Engineer: The target is an OmpA family protein from Streptosporangiaceae.

Target sequence: MRRHVLAALPVVAALIGPTPAAEVPDANLREAVLDLTLTVEPLQTETGDGPLTKITISSDVLFAFDRAALTPVAARHLAGIAERLRTATGTVRVDGYTDAKGTNAYNAALSRRRAESVKQELDRILGGTPAIVASGHGEADPVAPNTKGGKDDPAGRAKNRRVVIRFES

Starting nanobody, numbered sequentially along the chain: DVQLVESGGGVVQPGGSLRLSCVASGYTVSDFGHGWYRQAPGKEREKVAHIDMVGRTSYADSAKGRFTISRDESKNTVYLQMNSLRPEDTAAYYCRAADLRRFKTYWGQGTLVTVSS

Co-folded model of the target and the binder:
């Protein structure tokens, strides 16, 4: 599995063998920046359905590549989520998911450990109430295609690498 | 298919008791959260009691001390025991199930409770 880092833009683009003195026209730079900006996914989203709330967080924000230990940035995100969970009236579910790279068994174990790490941090912040149930689902229930036309789809895979927190209010 | 069927409503005098039942099918009751809601004529539906997947309960202020929510996994049923009933408890009572994993809510058809002299 390959690690995806925070939405920092990649390397400045004009890496083709340098011919000095030529500047990229300003319109091309703006268009390239806009294209990159438009393809950047939100790192955390929230949806509701009546009293139900679902918060989806990119695993790439919460964990280093192939790890289940939370990153320092994850603590900030989870503290904000913990404030939302203070209004929960019942059990909270934390569900981990992967993309389709790797074996089913590996992905199930990784997603379970990741969901458990999130649960443990939320329990620490909240003092154990509300009750949290953590589960790993591996590559099940994709929210975007892992492949397109028989070829790898890195954008879809990135959407699938997620932790989903569901609760009632 | 998930279905919820309420029963146990009826007419009762003030101070009386009723037990409402919500029989669930299509899932195991401990897999979902459940609540009892009520709606009096001309009023909005309000939550009365809730029981979560691990069995923790909570109550609206109007129900505390008088109402008890419980479940029986062997009968796949959620109950609301209502004691010390008052005329203001008159309403249609609805069972709600919440499937957090699939992000879906299910409602029963309701059972009428009338508290009158």
């Amino acid at each position: 599995m390959r690690r995806h880092v925070l939405a920092a833009l990649p390397v400045v683009a004009a890496l083709i063998g340098p011919t000095p003195a030529a500047e990229v026209p300003d319109a091309n730079l703006r268009e390239a920046v806009l294209d990159l900006t438009l393809t950047v996914e939100p790192l955390q989203t929230e949806t509701g359905d009546g009293p139900l709330t679902k918060i989806t967080i990119s695993s790439d924000v919460l964990f280093a590549f192939d790890r289940a230990a939370l990153t320092p940035v994850a603590a900030r995100h989870l503290a904000g989520i913990a404030e939302r969970l203070r209004t929960a009236t019942g059990t909270v579910r934390v569900d981990g998911y992967t993309d389709a790279k790797g074996t089913n068994a590996y992905n199930a174990a990784l997603s379970r450990r990741r969901a458990e790490s999130v649960k443990q941090e939320l329990d620490r912040i909240l003092g154990g109430t509300p009750a949290i149930v953590a589960s790993g689902h591996g590559e099940a229930d994709p929210v975007a295609p892992n492949t397109k036309g028989g070829k790898d789809d890195p954008a879809g895979r990135a959407k699938n690498r997620r932790v989903v927190i569901r609760f009632e209010s | 298919d998930v279905q919820l069927v309420e029963s146990g409503g009826g007419v009762v005098q003030p101070g009386g008791s009723l037990r409402l039942s919500c029989v669930a099918s299509g899932y195991t009751v401990s897999d979902f959260g459940h609540g009892w809601y009520r709606q009096a004529p001309g009023k909005e539906r309000e939550k009365v009691a809730h029981i979560d997947m691990v069995g923790r309960t909570s109550y609206a202020d109007s129900a505390k001390g008088r109402f008890t929510i419980s479940r029986d996994e062997s009968k796949n049923t959620v109950y609301l025991q209502m004691n010390s009933l008052r005329p203001e408890d008159t309403a249609a009572y609805y069972c709600r199930a919440a499937d957090l994993r699939r992000f879906k809510t299910y409602w029963g058809q309701g059972t009428l409770v009338t508290v009158s002299s």

All structures and binding outcomes here are computational predictions, and none has been measured.

What does Arg56Ser do in the binder's CDR2?

Analyst: Predicted affinity is essentially unchanged. Arg56 only grazes the target loop from Gly128 to Ala131, and serine makes no lasting contact, so there seems little to lose. The starting design remains the reference.

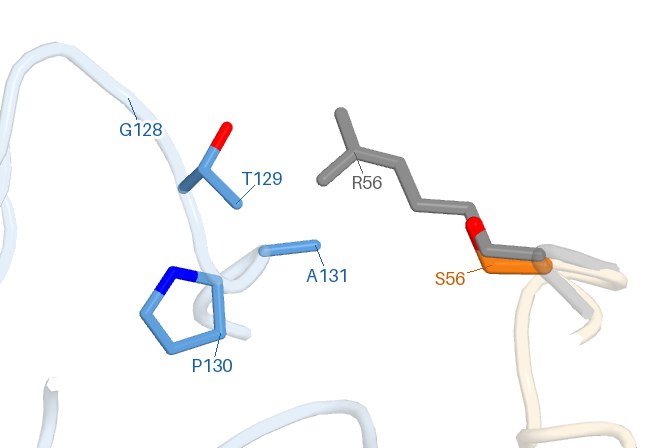
Arg56Ser beside target Gly128 to Ala131, with the old side chain gray, the new one orange and target residues blue. Throughout, dashed lines are the polar contacts of just the one model drawn; the text counts only contacts that most of the models share.

Engineer: What about Leu100Trp in CDR3?

Analyst: That is a large predicted loss. Leu100 rests against target Arg93, Arg166 and Phe167, and its backbone hydrogen-bonds to Arg166. With tryptophan, the binder cannot be placed reliably. The double ring may be too bulky for this site.

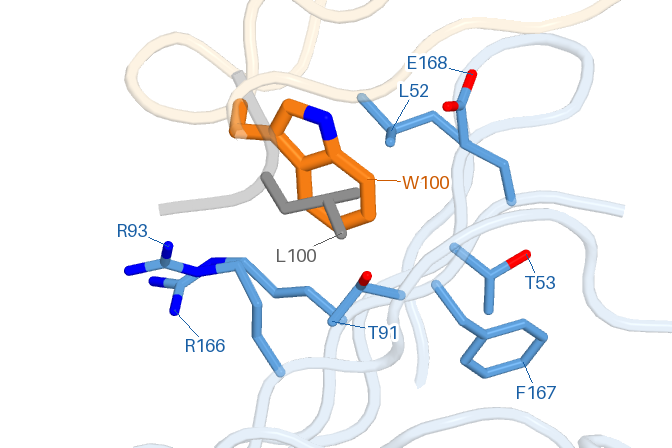
Leu100Trp with target Arg93, Arg166 and Phe167.

Engineer: How does Arg96Lys+Phe103Gln fare, both in CDR3?

Analyst: It is predicted to bind far worse. Binder Arg96 touches target Pro51 and forms a salt bridge with Glu168, while Phe103 lies across target Gly48, Asp49 and Leu52 to Lys54. The variant has no dependable binding geometry. Lysine keeps the charge with shorter reach, and glutamine gives up a broad nonpolar face, but either or both could be responsible.

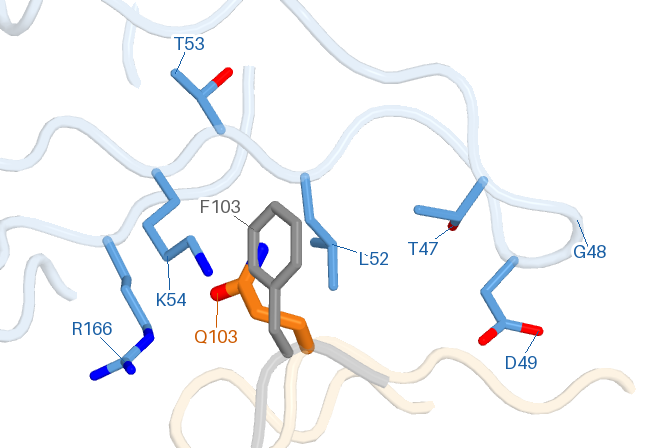
Phe103Gln with target Gly48, Asp49 and Leu52 to Lys54.

Engineer: And Leu100Ile?

Analyst: This substitution is expected to reduce affinity. Isoleucine keeps target Arg166 and Phe167 and reaches Leu52, but loses Arg93 and the backbone hydrogen bond. Binder Ala98 also loses contact with target Glu168. Branching closer to the backbone probably fits less well, even at the same size.

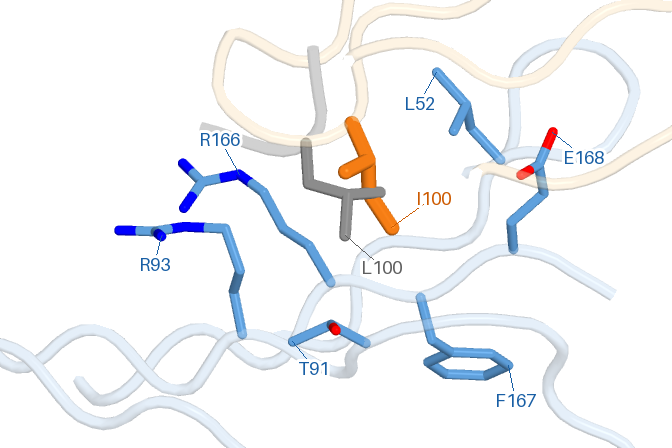
Leu100Ile with target Leu52, Arg93, Arg166 and Phe167.

Engineer: What happens with Leu100His?

Analyst: Predicted affinity is much lower. Leucine's snug arrangement against target Arg93, Arg166 and Phe167 gives way to an uncertain complex. Taken with tryptophan and isoleucine, this polar ring suggests that the site favors leucine's particular nonpolar shape, so Leu100 stays.

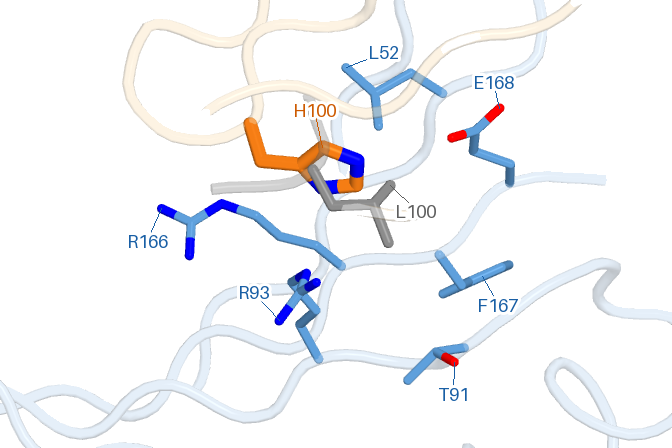
Leu100His with target Arg93, Arg166 and Phe167.

Engineer: What does Lys104Gly do in CDR3?

Analyst: It brings a large predicted loss, with no trustworthy placement of the binder. Lys104 only brushes target Leu52, so its contacts do not explain this. Glycine might loosen the loop that presents binder Leu100 and Phe103.

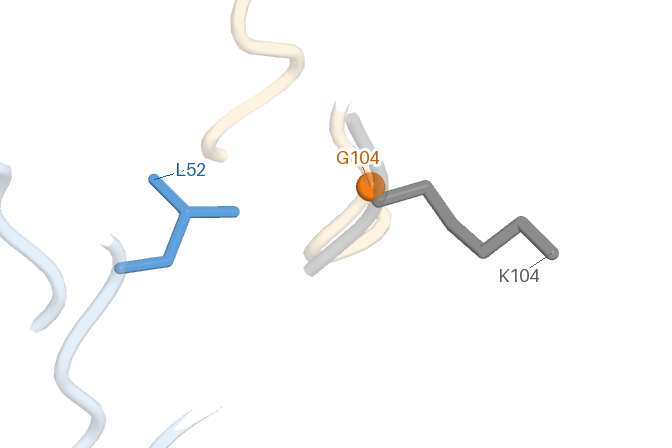
Lys104Gly beside target Leu52.

Engineer: How about Asp52Glu in CDR2?

Analyst: The variant is predicted to bind worse. Binder Asp52 sits against target Gly90 and Thr91, hydrogen-bonding to both the backbone and side chain of Thr91. Glutamate keeps the Gly90 contact and the side-chain bond, but loses the backbone bond and the close fit to Thr91. Binder Met53 loses Thr91 too. The charge is the same, so the extra length is the likely problem.

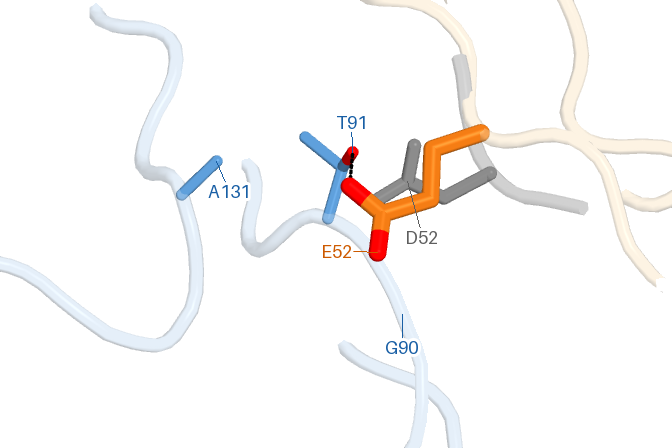
Asp52Glu with target Gly90, Thr91 and Ala131.

Engineer: What comes of Val54Met+Arg101Asn, in CDR2 and CDR3?

Analyst: Predicted affinity stays about level. Either residue at binder position 54 only skims target Thr91. Arg101 holds a positive charge close to target Arg93, whereas asparagine hydrogen-bonds to it and adds a backbone bond to target Arg166. Binder Ala98 and Thr105 pick up target Leu52, but the Met53 contact with target Thr91 disappears, as do the Arg96 and Ala98 contacts with target Glu168. These changes may cancel, and neither substitution is adopted.

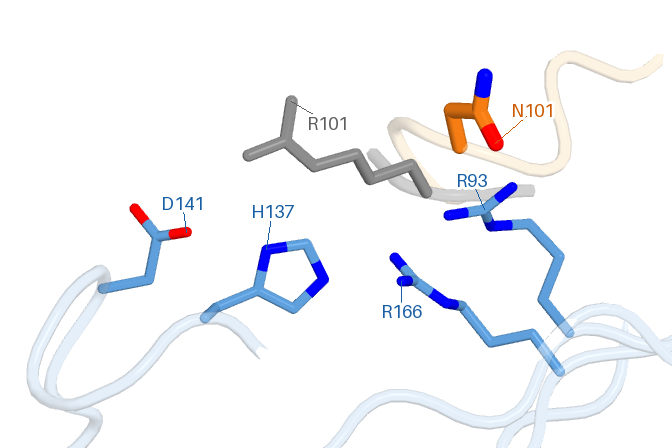
Arg101Asn with target Arg93, His137 and Arg166.

Engineer: And Arg101Leu?

Analyst: That is a predicted gain. Leucine keeps the contact with target Arg93, extends to His137 and makes the backbone hydrogen bond to Arg166. It plausibly relieves repulsion between two arginines while supplying a nonpolar surface. The asparagine variant also removes the charge, so that alone may not suffice, although its second substitution clouds the comparison. This variant becomes the reference.

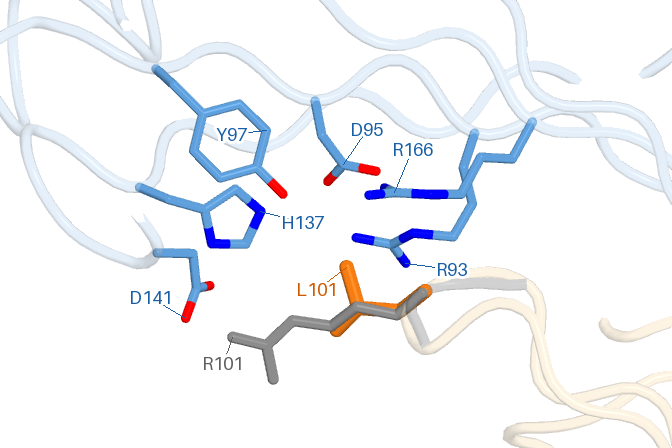
Arg101Leu with target Arg93, His137 and Arg166.

Engineer: What does Thr105Leu do in CDR3 of that reference?

Analyst: It is expected to enhance affinity. Threonine hardly reaches target Leu52, while leucine settles against both Pro51 and Leu52, a nonpolar patch that likely suits a longer hydrophobic side chain. Elsewhere, binder Val54 gains target Ala131 and binder Ala98 loses target Glu168. Leu105 joins Leu101 in the reference.

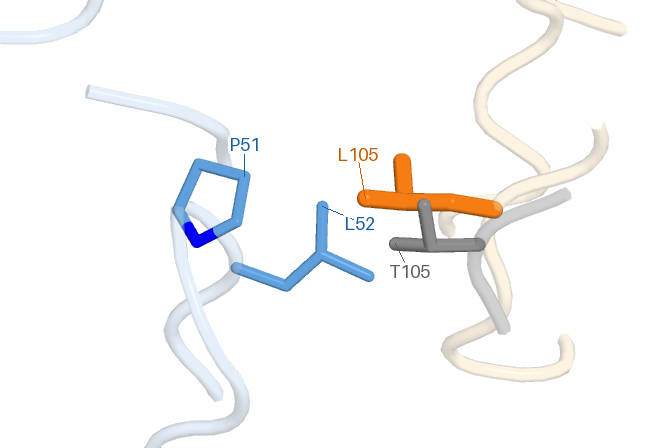
Thr105Leu with target Pro51 and Leu52.

Engineer: How does Gly33Asp+Ser58Tyr compare, in CDR1 and CDR2?

Analyst: Predicted affinity is much higher. Neither original residue has a steady contact. Asp33 now nestles against target Thr91 and hydrogen-bonds to its backbone and side chain, while Tyr58 covers target Gly90. Binder Lys47, in the framework, gains a salt bridge with target Glu168, and binder His50 and Leu100 gain contacts with target Thr89 and Thr91, respectively. Binder Asp52 gives up hydrogen bonding to Thr91, and Leu100 its backbone bond to target Arg166. Fuller engagement of this target loop probably outweighs those losses, though the credit cannot be divided. Both substitutions enter the reference.

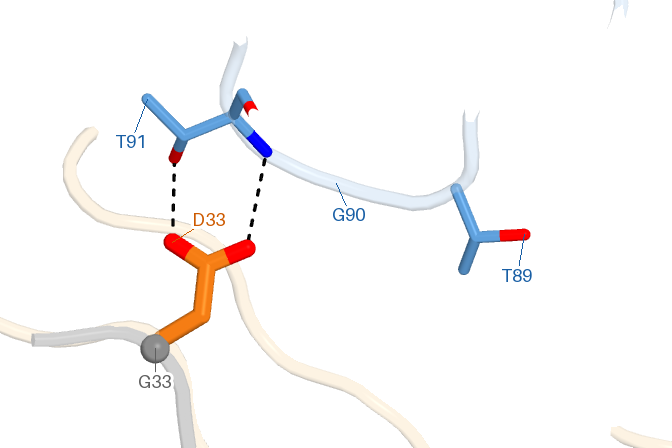
Gly33Asp with target Thr89, Gly90 and Thr91.

Engineer: What about Arg56Thr on this background?

Analyst: There is no appreciable predicted change. Arg56 by now hydrogen-bonds to the backbone of target Gly128 and leans on Ala131, and threonine does neither. Binder Val54 also loses Ala131, while Tyr58 gains target Thr89. As with serine, the position seems to contribute little, and the reference stands.

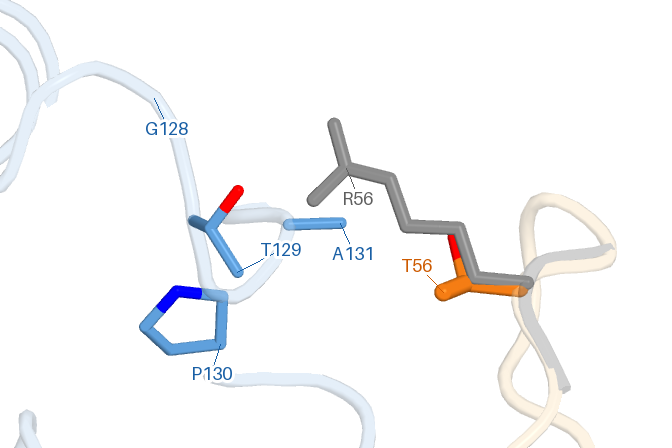
Arg56Thr beside target Gly128 to Ala131.

Engineer: And Phe103Met?

Analyst: It is predicted to bind about equally well. Methionine keeps target Leu52, Thr53 and Lys54, trading Gly48 and Asp49 for Arg166. A sizeable nonpolar side chain apparently serves here without an aromatic ring. Phe103 is retained.

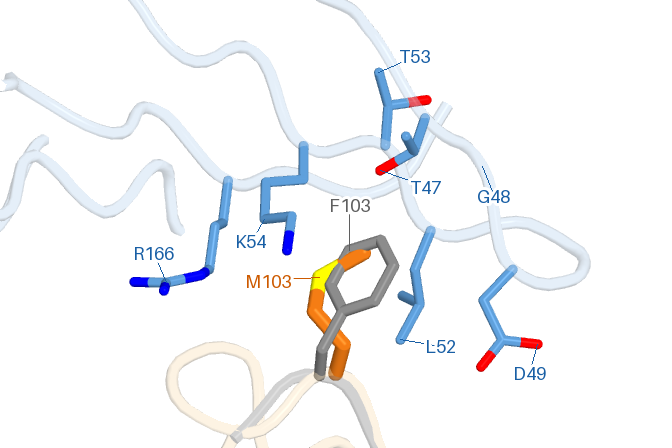
Phe103Met with target Gly48, Asp49, Leu52 to Lys54 and Arg166.

Engineer: What does Tyr58Trp do?

Analyst: Predicted affinity holds steady, and Tyr58 stays. Tryptophan lacks tyrosine's contact with target Gly90, and binder His50 loses target Thr89, so both contacts look dispensable. That hints at Asp33 mattering more in the earlier pair, but no variant isolates it.

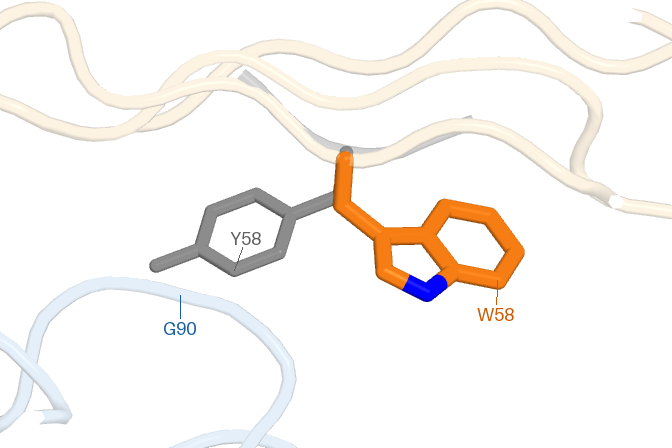
Tyr58Trp beside target Gly90.

Engineer: How about Arg56Phe?

Analyst: The prediction shows neither gain nor loss. Phenylalanine keeps the contact with target Ala131, but its side chain cannot hydrogen-bond to Gly128. Small polar, aromatic and charged residues all fare alike at this binder position, so the reference keeps Arg56.

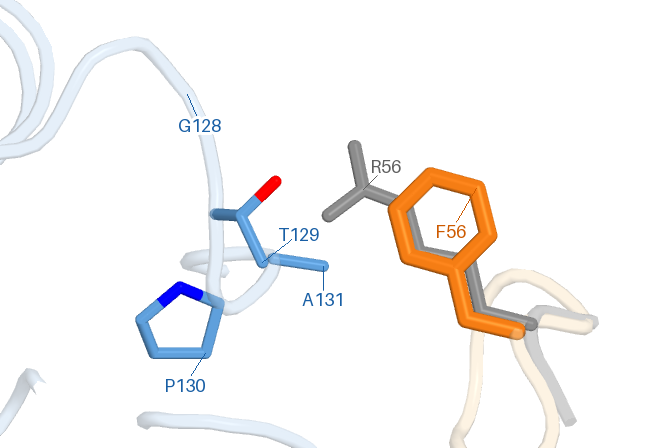
Arg56Phe beside target Gly128 to Ala131.

Engineer: What happens with Asp52His+Leu101Tyr?

Analyst: The pair is expected to reduce affinity sharply. Binder His52 keeps target Gly90 and hydrogen-bonds to the backbone of Thr89, but loses Thr91. Tyr101 retains leucine's contacts, spreads onto target Asp95, Tyr97 and Arg166, and hydrogen-bonds to Tyr97 and Asp141. Binder Lys47 gains a hydrogen bond to target Thr89, and His50 shifts from Thr89 to Gly90. Meanwhile, binder Val54 and Tyr58 lose target Ala131 and Gly90, respectively. A larger residue at binder position 52 may disturb CDR2, as glutamate suggests, but tyrosine could also be responsible despite its added contacts. The reference is unchanged.

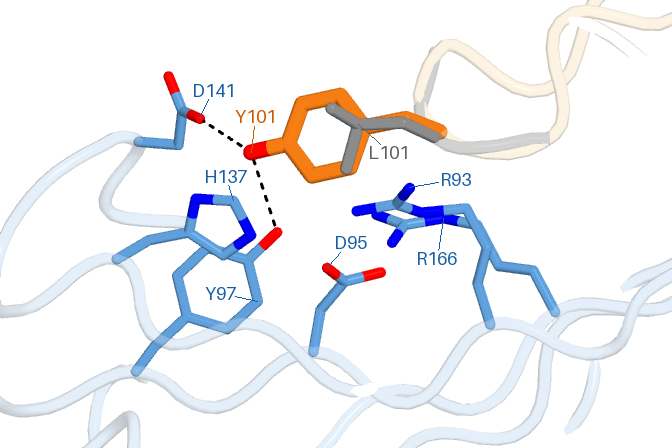
Leu101Tyr with target Arg93, Asp95, Tyr97, His137, Asp141 and Arg166.

Engineer: Which design comes out best overall?

Analyst: The one carrying Gly33Asp+Ser58Tyr+Arg101Leu+Thr105Leu. It is predicted to bind far better than the starting nanobody, with a confidently modelled interface.

Its sequence: DVQLVESGGGVVQPGGSLRLSCVASGYTVSDFDHGWYRQAPGKEREKVAHIDMVGRTYYADSAKGRFTISRDESKNTVYLQMNSLRPEDTAAYYCRAADLLRFKLYWGQGTLVTVSS

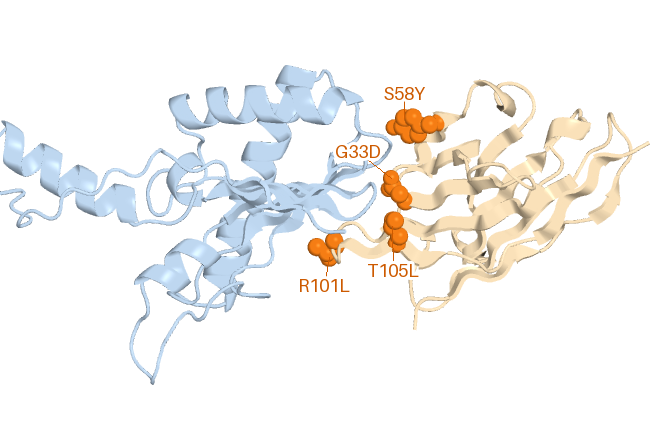
The final complex, with the target pale blue, the binder pale orange and side chains that differ from the start as orange spheres.

Engineer: What does this target want from a binder?

Analyst: The predictions favor short polar side chains around target Gly90 and Thr91, with binder Asp33 supplying hydrogen bonds and Asp52 fitting closely beside Met53. Against target Arg93, Arg166 and Phe167 they favor leucine at binder position 100, with another at 101 reaching target His137. The stretch from target Pro51 to Lys54 suits nonpolar residues: phenylalanine or methionine at binder position 103, and leucine at 105. Binder Lys47 and Arg96 complement target Glu168, though neither is varied alone. Binder position 56 is permissive, and 58 accepts tyrosine or tryptophan.

The predictions argue against a positive charge at binder position 101, rings or isoleucine at 100, a longer side chain at 52, glycine at 104, and Arg96Lys combined with Phe103Gln.